# Residue swaps in a nanobody designed against a truncated hemoglobin

The target was the group 1 truncated hemoglobin of an Oxalobacteraceae bacterium.

Target sequence: MPSAIEQTIFDQYGGIPVVTEIVRDFYKRVMRRPNLRRYFLNVDVDHLIQHQIAFVSIAMGRMPHHYVGRNMRAAHQGRGITGASFNLMLELLSDTLNAHGFAENDVLQVLANVSTYKSQIVER

Starting nanobody, numbered sequentially along the chain: DVQLVESGGGLVHPGGSLRLSCAASGRTSDLLTLGWFRQAPGKDREFVAAIATIRSSTYYADSVQGRFTISRDNDKNSVYLQMNSLKPEDTAVYYCAAADIVTLEFDPSLFDYWGRGTQVTVSS

Co-folded model of the target and the binder:
Amino acid sequence: MPSAIEQTIFDQYGGIPVVTEIVRDFYKRVMRRPNLRRYFLNVDVDHLIQHQIAFVSIAMGRMPHHYVGRNMRAAHQGRGITGASFNLMLELLSDTLNAHGFAENDVLQVLANVSTYKSQIVER
Amino acid sequence: DVQLVESGGGLVHPGGSLRLSCAASGRTSDLLTLGWFRQAPGKDREFVAAIATIRSSTYYADSVQGRFTISRDNDKNSVYLQMNSLKPEDTAVYYCAAADIVTLEFDPSLFDYWGRGTQVTVSS
Repeated sequence: MPSAIEQTIFDQYGGIPVVTEIVRDFYKRVMRRPNLRRYFLNVDVDHLIQHQIAFVSIAMGRMPHHYVGRNMRAAHQGRGITGASFNLMLELLSDTLNAHGFAENDVLQVLANVSTYKSQIVER
Repeated sequence: DVQLVESGGGLVHPGGSLRLSCAASGRTSDLLTLGWFRQAPGKDREFVAAIATIRSSTYYADSVQGRFTISRDNDKNSVYLQMNSLKPEDTAVYYCAAADIVTLEFDPSLFDYWGRGTQVTVSS
């Protein structure tokens, strides 16, 4: 698998095991912020983490599941996520990726990929 | 809303230097990519330089790499373009631009906010 690893961030940094660690660490950081934690009251955290592993894997360049983009608005509809909260979550994701040894350009590429969903996620 | 105001343009001889400033006001906390574009008469706007507000990574068009430096002052909500070793080919109207997403594709259509521009003329 030599050339595929060099072409995707997902493969380069170790695939699902690494993404799982990143997602769990990310949500620990999110839950420490009351203004973000409120979006996740009464949410099955284990189920949420599984969905986020898939999403972050796609943002890292794993083969896209084309239905993810079409359903992003529906998955977030009604939560009232603001632009400021979305940007804070991006900052926490950046901090998390950096803490797990991701190179600067790879961090920014992941953030850019996640940013393409901002209009589907932000309601206010 | 966000307003961008450029300053620092002018007339300079080849080999000279200019420093452009862009003051941002309004909801500036929403901005994730800041940059400079330029437009010479009869040509399309072209990318010059950008800086991400998360992590402060910088990017340059090949034509200005090594001569221009983009920088940012968070306290003043300002972005700067230091232009050294100016050439007649650098003559253009320079526009400050900003996006509310992280983008590493520097297409003008991805930037939501634009200043009115400042003229830079490099002439013998």

All structures and binding effects described here were computed, not measured.

## Round 1: Arg55Asp

Binding with Arg55Asp was predicted to worsen greatly. In the binder's CDR2 loop, Arg55 had formed a salt bridge with target Glu104, hydrogen-bonded to Ser94 and Asn98, and lain against Asn98, Glu104 and Val107. The aspartate variant could not be placed reliably. A short, negative side chain probably fell short of these partners and was repelled by Glu104. The starting design remained the reference, the best design so far.

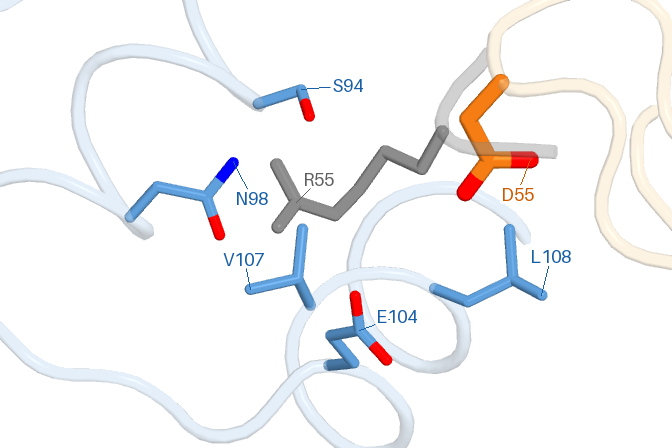
Arg55Asp beside target Ser94, Asn98, Glu104 and Val107, with the old side chain in gray, the new one in orange and target residues in blue. The close-ups each come from a single predicted structure, whose polar contacts are dashed; the text follows the consensus of the predictions, so the two can differ.

## Round 2: Leu104Lys

For Leu104Lys, the predicted outcome was a loss of affinity. Binder Leu104, in CDR3, had rested against target Leu108 and Gln109, whereas lysine gave no dependable bound arrangement. Bringing a charge next to the target's nonpolar Leu108 was a likely cost, and the swap was discarded.

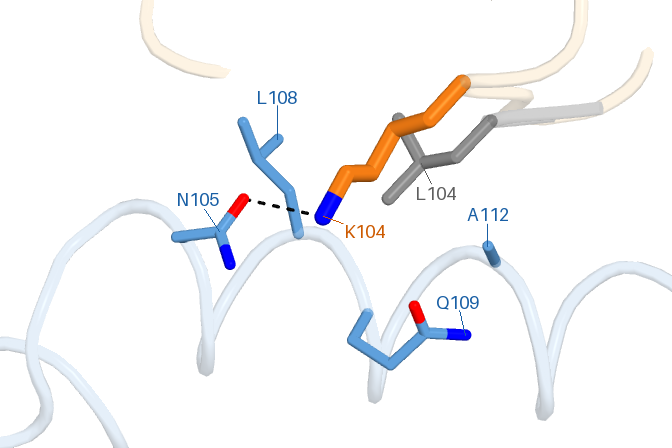
Leu104Lys with target Asn105, Leu108, Gln109 and Ala112.

## Round 3: Ser57Ala

The Ser57Ala variant was predicted to be an improved binder. This CDR2 position gave up a hydrogen bond to target Glu104 and instead packed against target Leu108. An exposed hydrogen bond competes with water and often contributes little, so a small hydrophobic contact may have been worth more. The variant became the reference.

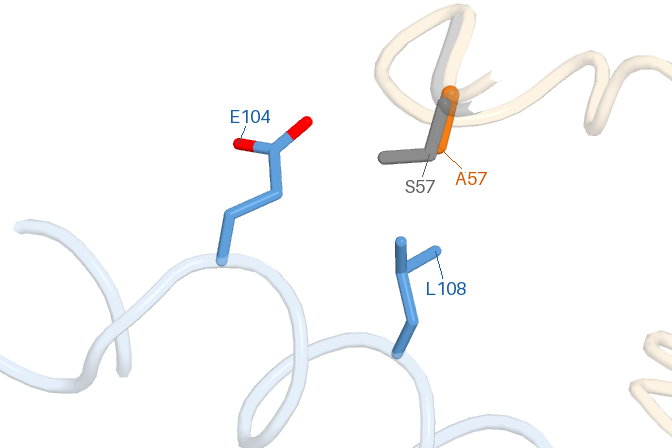
Ser57Ala with target Glu104 and Leu108.

## Round 4: Leu32His

Modelled binding with Leu32His worsened sharply. Leu32, in the binder's CDR1, had packed against target Asn87, and the position of its replacement was uncertain. Although asparagine is polar, the contact seemed to favor an aliphatic partner over a rigid, polar ring. Leucine was retained.

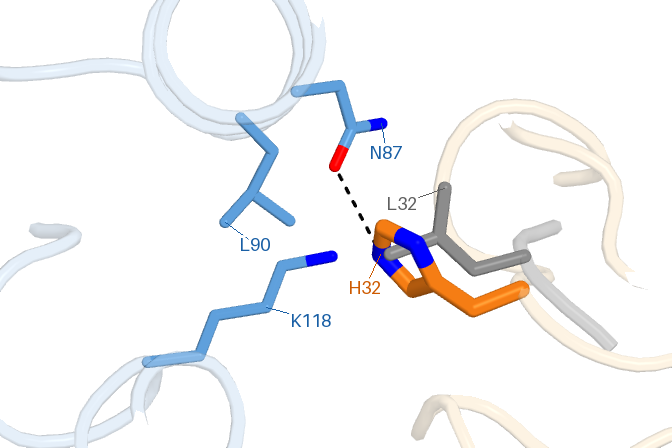
Leu32His with target Asn87, Leu90 and Lys118.

## Round 5: Ser29Asp

For Ser29Asp, the prediction was essentially no change in affinity. Ser29 in CDR1 had made a backbone hydrogen bond with target Asn87, which aspartate only grazed. Binder Ile54 also lost its packing against target Glu91. These contacts were apparently minor or compensated for, and the reference stood.

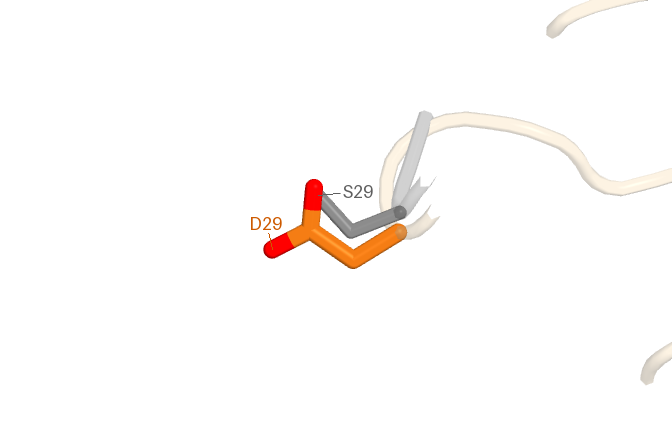
Ser29Asp, with no target residue near enough to be drawn.

## Round 6: Arg55Lys

The Arg55Lys variant was computed to be a severely impaired binder. Lysine kept the hydrogen bond to target Asn98 and packed against Glu104 and Leu108, but lost the Glu104 salt bridge and the Ser94 hydrogen bond. Binder Ala57 also came off target Leu108.

Since both aspartate and lysine fared badly, charge alone could not explain this position. It probably needed the reach of arginine and its flat guanidinium group, which can donate hydrogen bonds in several directions. Arg55 was kept.

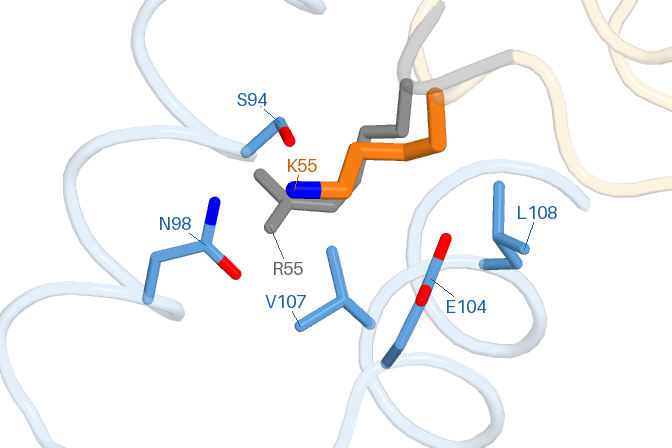
Arg55Lys with target Ser94, Asn98, Glu104, Val107 and Leu108.

## Round 7: Ile54Tyr

Binding with Ile54Tyr was expected to be far weaker. Ile54 in CDR2 had sat against target Leu90, Glu91 and Leu111, a largely hydrophobic patch of helical surface. No trustworthy placement emerged for tyrosine, whose long ring and polar hydroxyl may not have fitted a space suited to a compact, branched side chain. The swap was dropped.

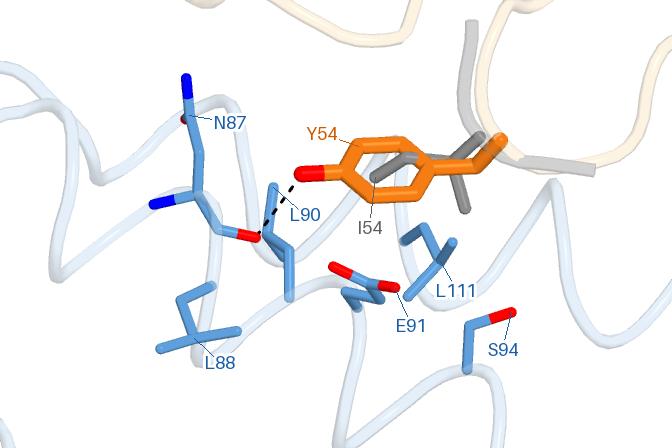
Ile54Tyr among target residues including Leu90, Glu91 and Leu111.

## Round 8: Ala99Ser/Glu105Gln

For Ala99Ser/Glu105Gln, the predicted outcome was a gain of affinity. Neither CDR3 position touched the target consistently before or after, so the contacts did not explain the result. The added hydroxyl or the removed negative charge might have acted indirectly, but neither swap was tested alone. Both were carried into the new reference.

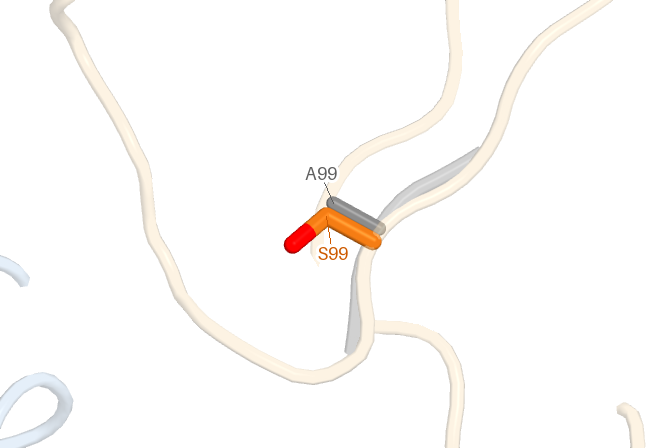
Ala99Ser, with no target residue close enough to appear.

## Round 9: Ile101Ser

The Ile101Ser variant was predicted to be a much poorer binder. Ile101 in CDR3 had packed against target Ser115, while the smaller serine scarcely reached it. The position seemed to depend on nonpolar bulk covering the helix surface, even opposite a polar residue. The reference was unchanged.

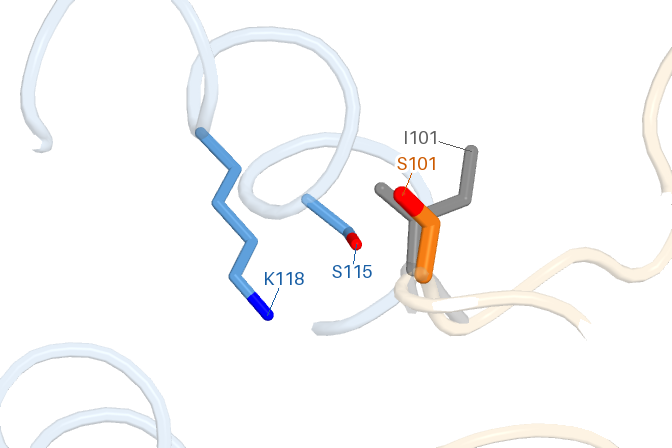
Ile101Ser with target Ser115 and Lys118.

## Round 10: Leu110Lys

Predicted binding with Leu110Lys improved. Neither leucine nor lysine at this CDR3 position held a lasting contact with the target, leaving no direct explanation. Lysine may have suited a solvent-facing site better or shifted the binder's net charge favorably. The swap joined the reference.

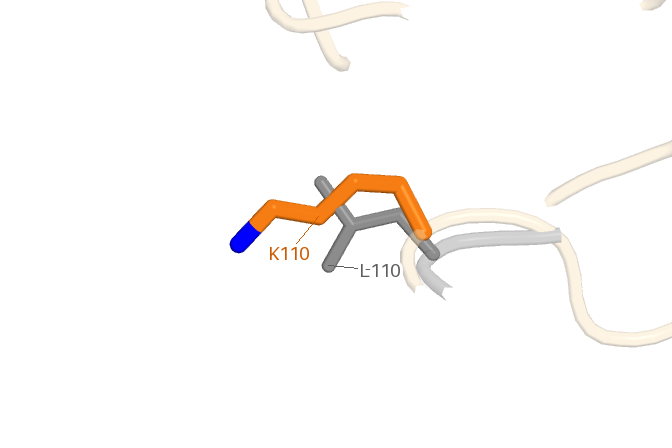
Leu110Lys, with no target residue within drawing range.

## Round 11: Tyr59Leu/Val102Tyr

For Tyr59Leu/Val102Tyr, the computed outcome was a large loss of affinity. In CDR2, leucine lost the faint contact that Tyr59 had made with target Leu108. In CDR3, Tyr102 preserved valine's packing against target Leu111 and Ala112 and its backbone hydrogen bond to Ser115, and also reached Leu108.

Elsewhere, binder Asp30 gained a hydrogen bond to the backbone of target Ala84, and binder Leu32 and Arg55 gained packing against target Leu90 and Leu108, respectively. However, Arg55 lost its hydrogen bond to target Ser94, and binder Leu104 left target Leu108 and Gln109. The new contacts apparently did not make up for those lost, although the two swaps' effects could not be separated. Neither was kept.

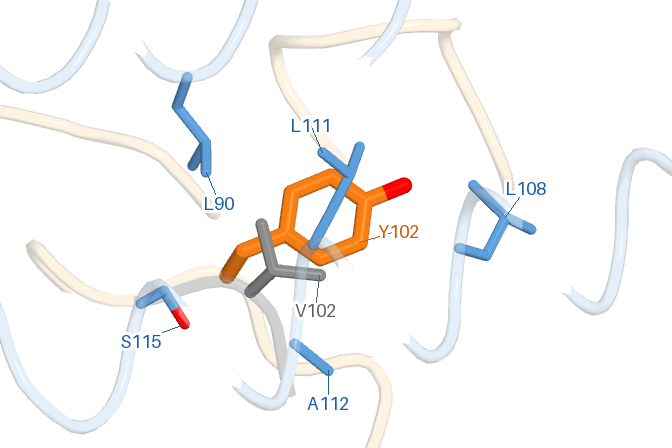
Val102Tyr with target Leu90, Leu108, Leu111, Ala112 and Ser115.

## Round 12: Tyr59Ser

The Tyr59Ser variant was modelled as an impaired binder. Tyr59 had only brushed target Leu108, and serine made no stable contact. Yet binder Leu104 lost its packing against target Leu108, Gln109 and Ala112. Both variants lacking Tyr59 thus disturbed Leu104, suggesting that the aromatic ring helped hold CDR3 in place. Tyrosine stayed.

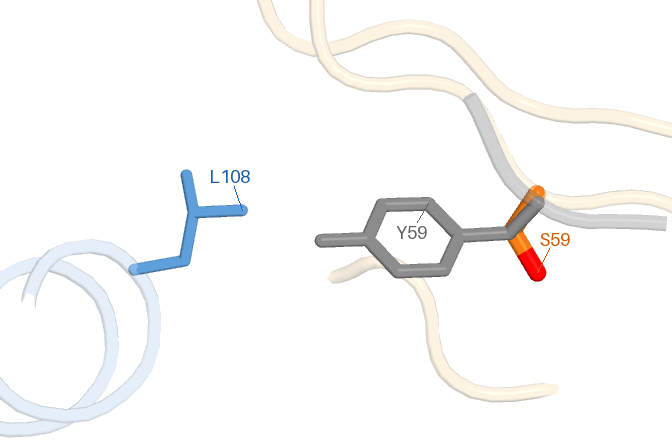
Tyr59Ser with target Leu108.

## Round 13: Ser56Gly

Binding with Ser56Gly was predicted to hold about level. This CDR2 position had no persistent target contact with either residue, so the serine side chain appeared dispensable. Binder Leu104 lost its contact with target Ala112 at no evident cost. The swap was not adopted.

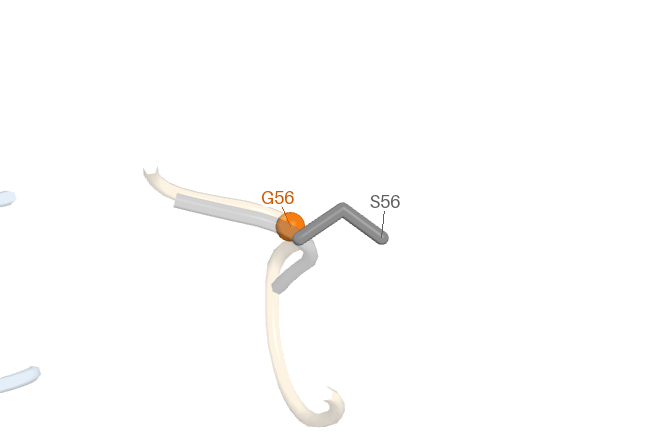
Ser56Gly, with no target residue near enough to be shown.

## Round 14: Asp100Asn

For Asp100Asn, the expected affinity was about the same. Both residues at this CDR3 position made a backbone hydrogen bond to target Lys118, which probably explained why removing the side chain's charge mattered little. Binder Leu104 again lost contact with target Ala112. The reference kept aspartate.

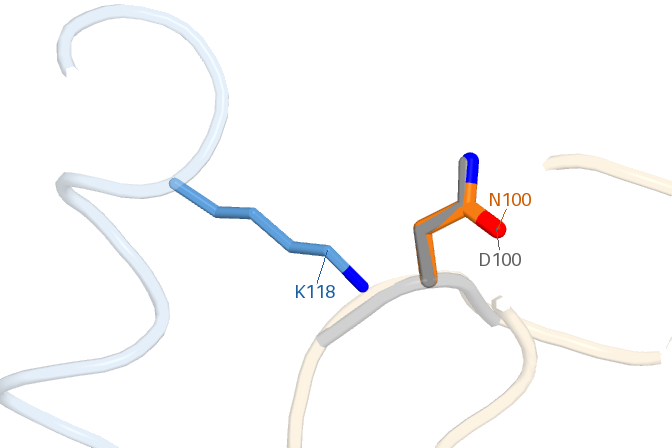
Asp100Asn with target Lys118.

## Round 15: Leu104Trp

The Leu104Trp variant was predicted to be a far weaker binder. Leucine had fitted against target Leu108, Gln109 and Ala112, but tryptophan only skimmed them. The indole was probably too bulky to settle on this part of the helix. Together with the lysine result, this pointed to a need for a medium-sized nonpolar side chain, and leucine was retained.

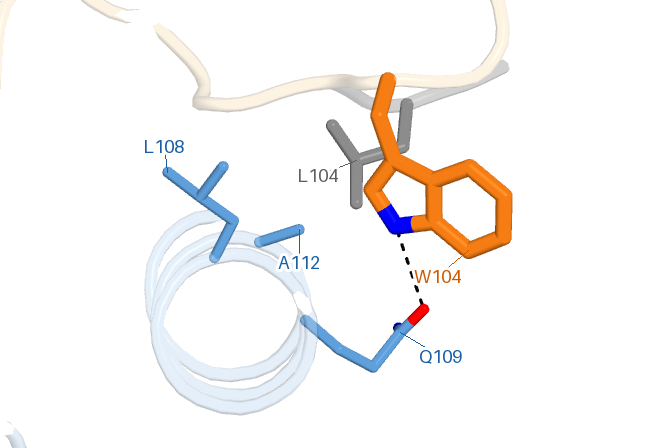
Leu104Trp with target Leu108, Gln109 and Ala112.

## Round 16: Asp100Thr

Computed binding with Asp100Thr held roughly steady. Threonine maintained the backbone hydrogen bond to target Lys118, as asparagine had, consistent with a mainly backbone role for this position. Binder Asp30 lost a backbone hydrogen bond to target Asn87, and binder Leu104 lost its packing against target Ala112, without a clear penalty. The swap was not carried forward.

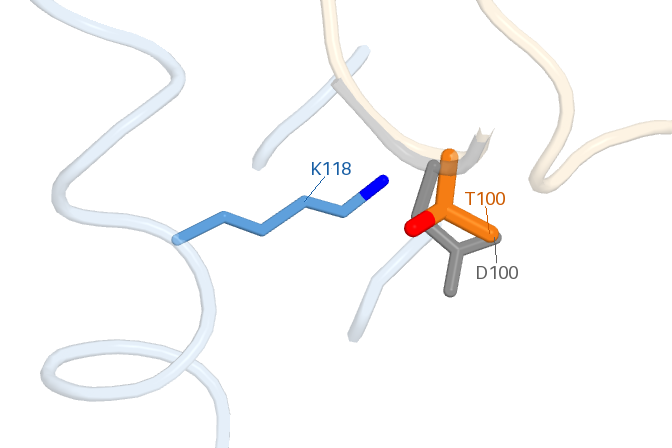
Asp100Thr with target Lys118.

## Final design

The best design was the reference set in round 10, carrying Ser57Ala/Ala99Ser/Glu105Gln/Leu110Lys. It was predicted to bind far better than the starting nanobody, and its interface was modelled with confidence. Among the swapped residues, only Ala57 contacted the target consistently.

Final sequence: DVQLVESGGGLVHPGGSLRLSCAASGRTSDLLTLGWFRQAPGKDREFVAAIATIRSATYYADSVQGRFTISRDNDKNSVYLQMNSLKPEDTAVYYCAASDIVTLQFDPSKFDYWGRGTQVTVSS

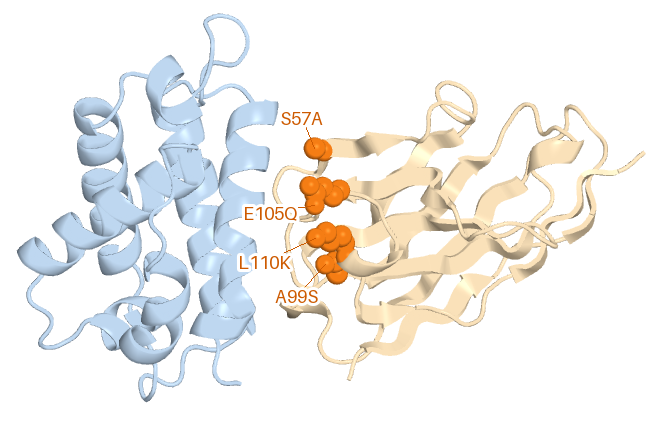
The final complex, with the target in pale blue, the binder in pale orange and the side chains that differ from the start as orange spheres.

## What the target favored

The predictions favored compact aliphatic side chains against the target's helices, together with arginine at binder position 55 to engage target Glu104, Ser94 and Asn98. Even lysine could not replace that arginine. Binder Ile54 covered target Leu90, Glu91 and Leu111, while binder Leu104 covered target Leu108, Gln109 and Ala112. Binder Leu32, Ala57 and Ile101 packed against target Asn87, Leu108 and Ser115, respectively, and each was preferred to the more polar alternative. Binder Val102 lay against target Leu111 and Ala112, although it was never varied alone.

Around this core, the predictions favored keeping binder Tyr59, probably as a support for CDR3, and tolerated the swaps tried at positions 29, 56 and 100. They also favored Lys110 and the Ser99/Gln105 pair in the binder, both of which shifted its charge in the positive direction, though the cause of those gains remained unresolved. The changes to avoid, as predicted, were replacing Arg55, putting large aromatic rings at binder positions 54 or 104, and placing polar or charged groups at positions 32, 101 or 104.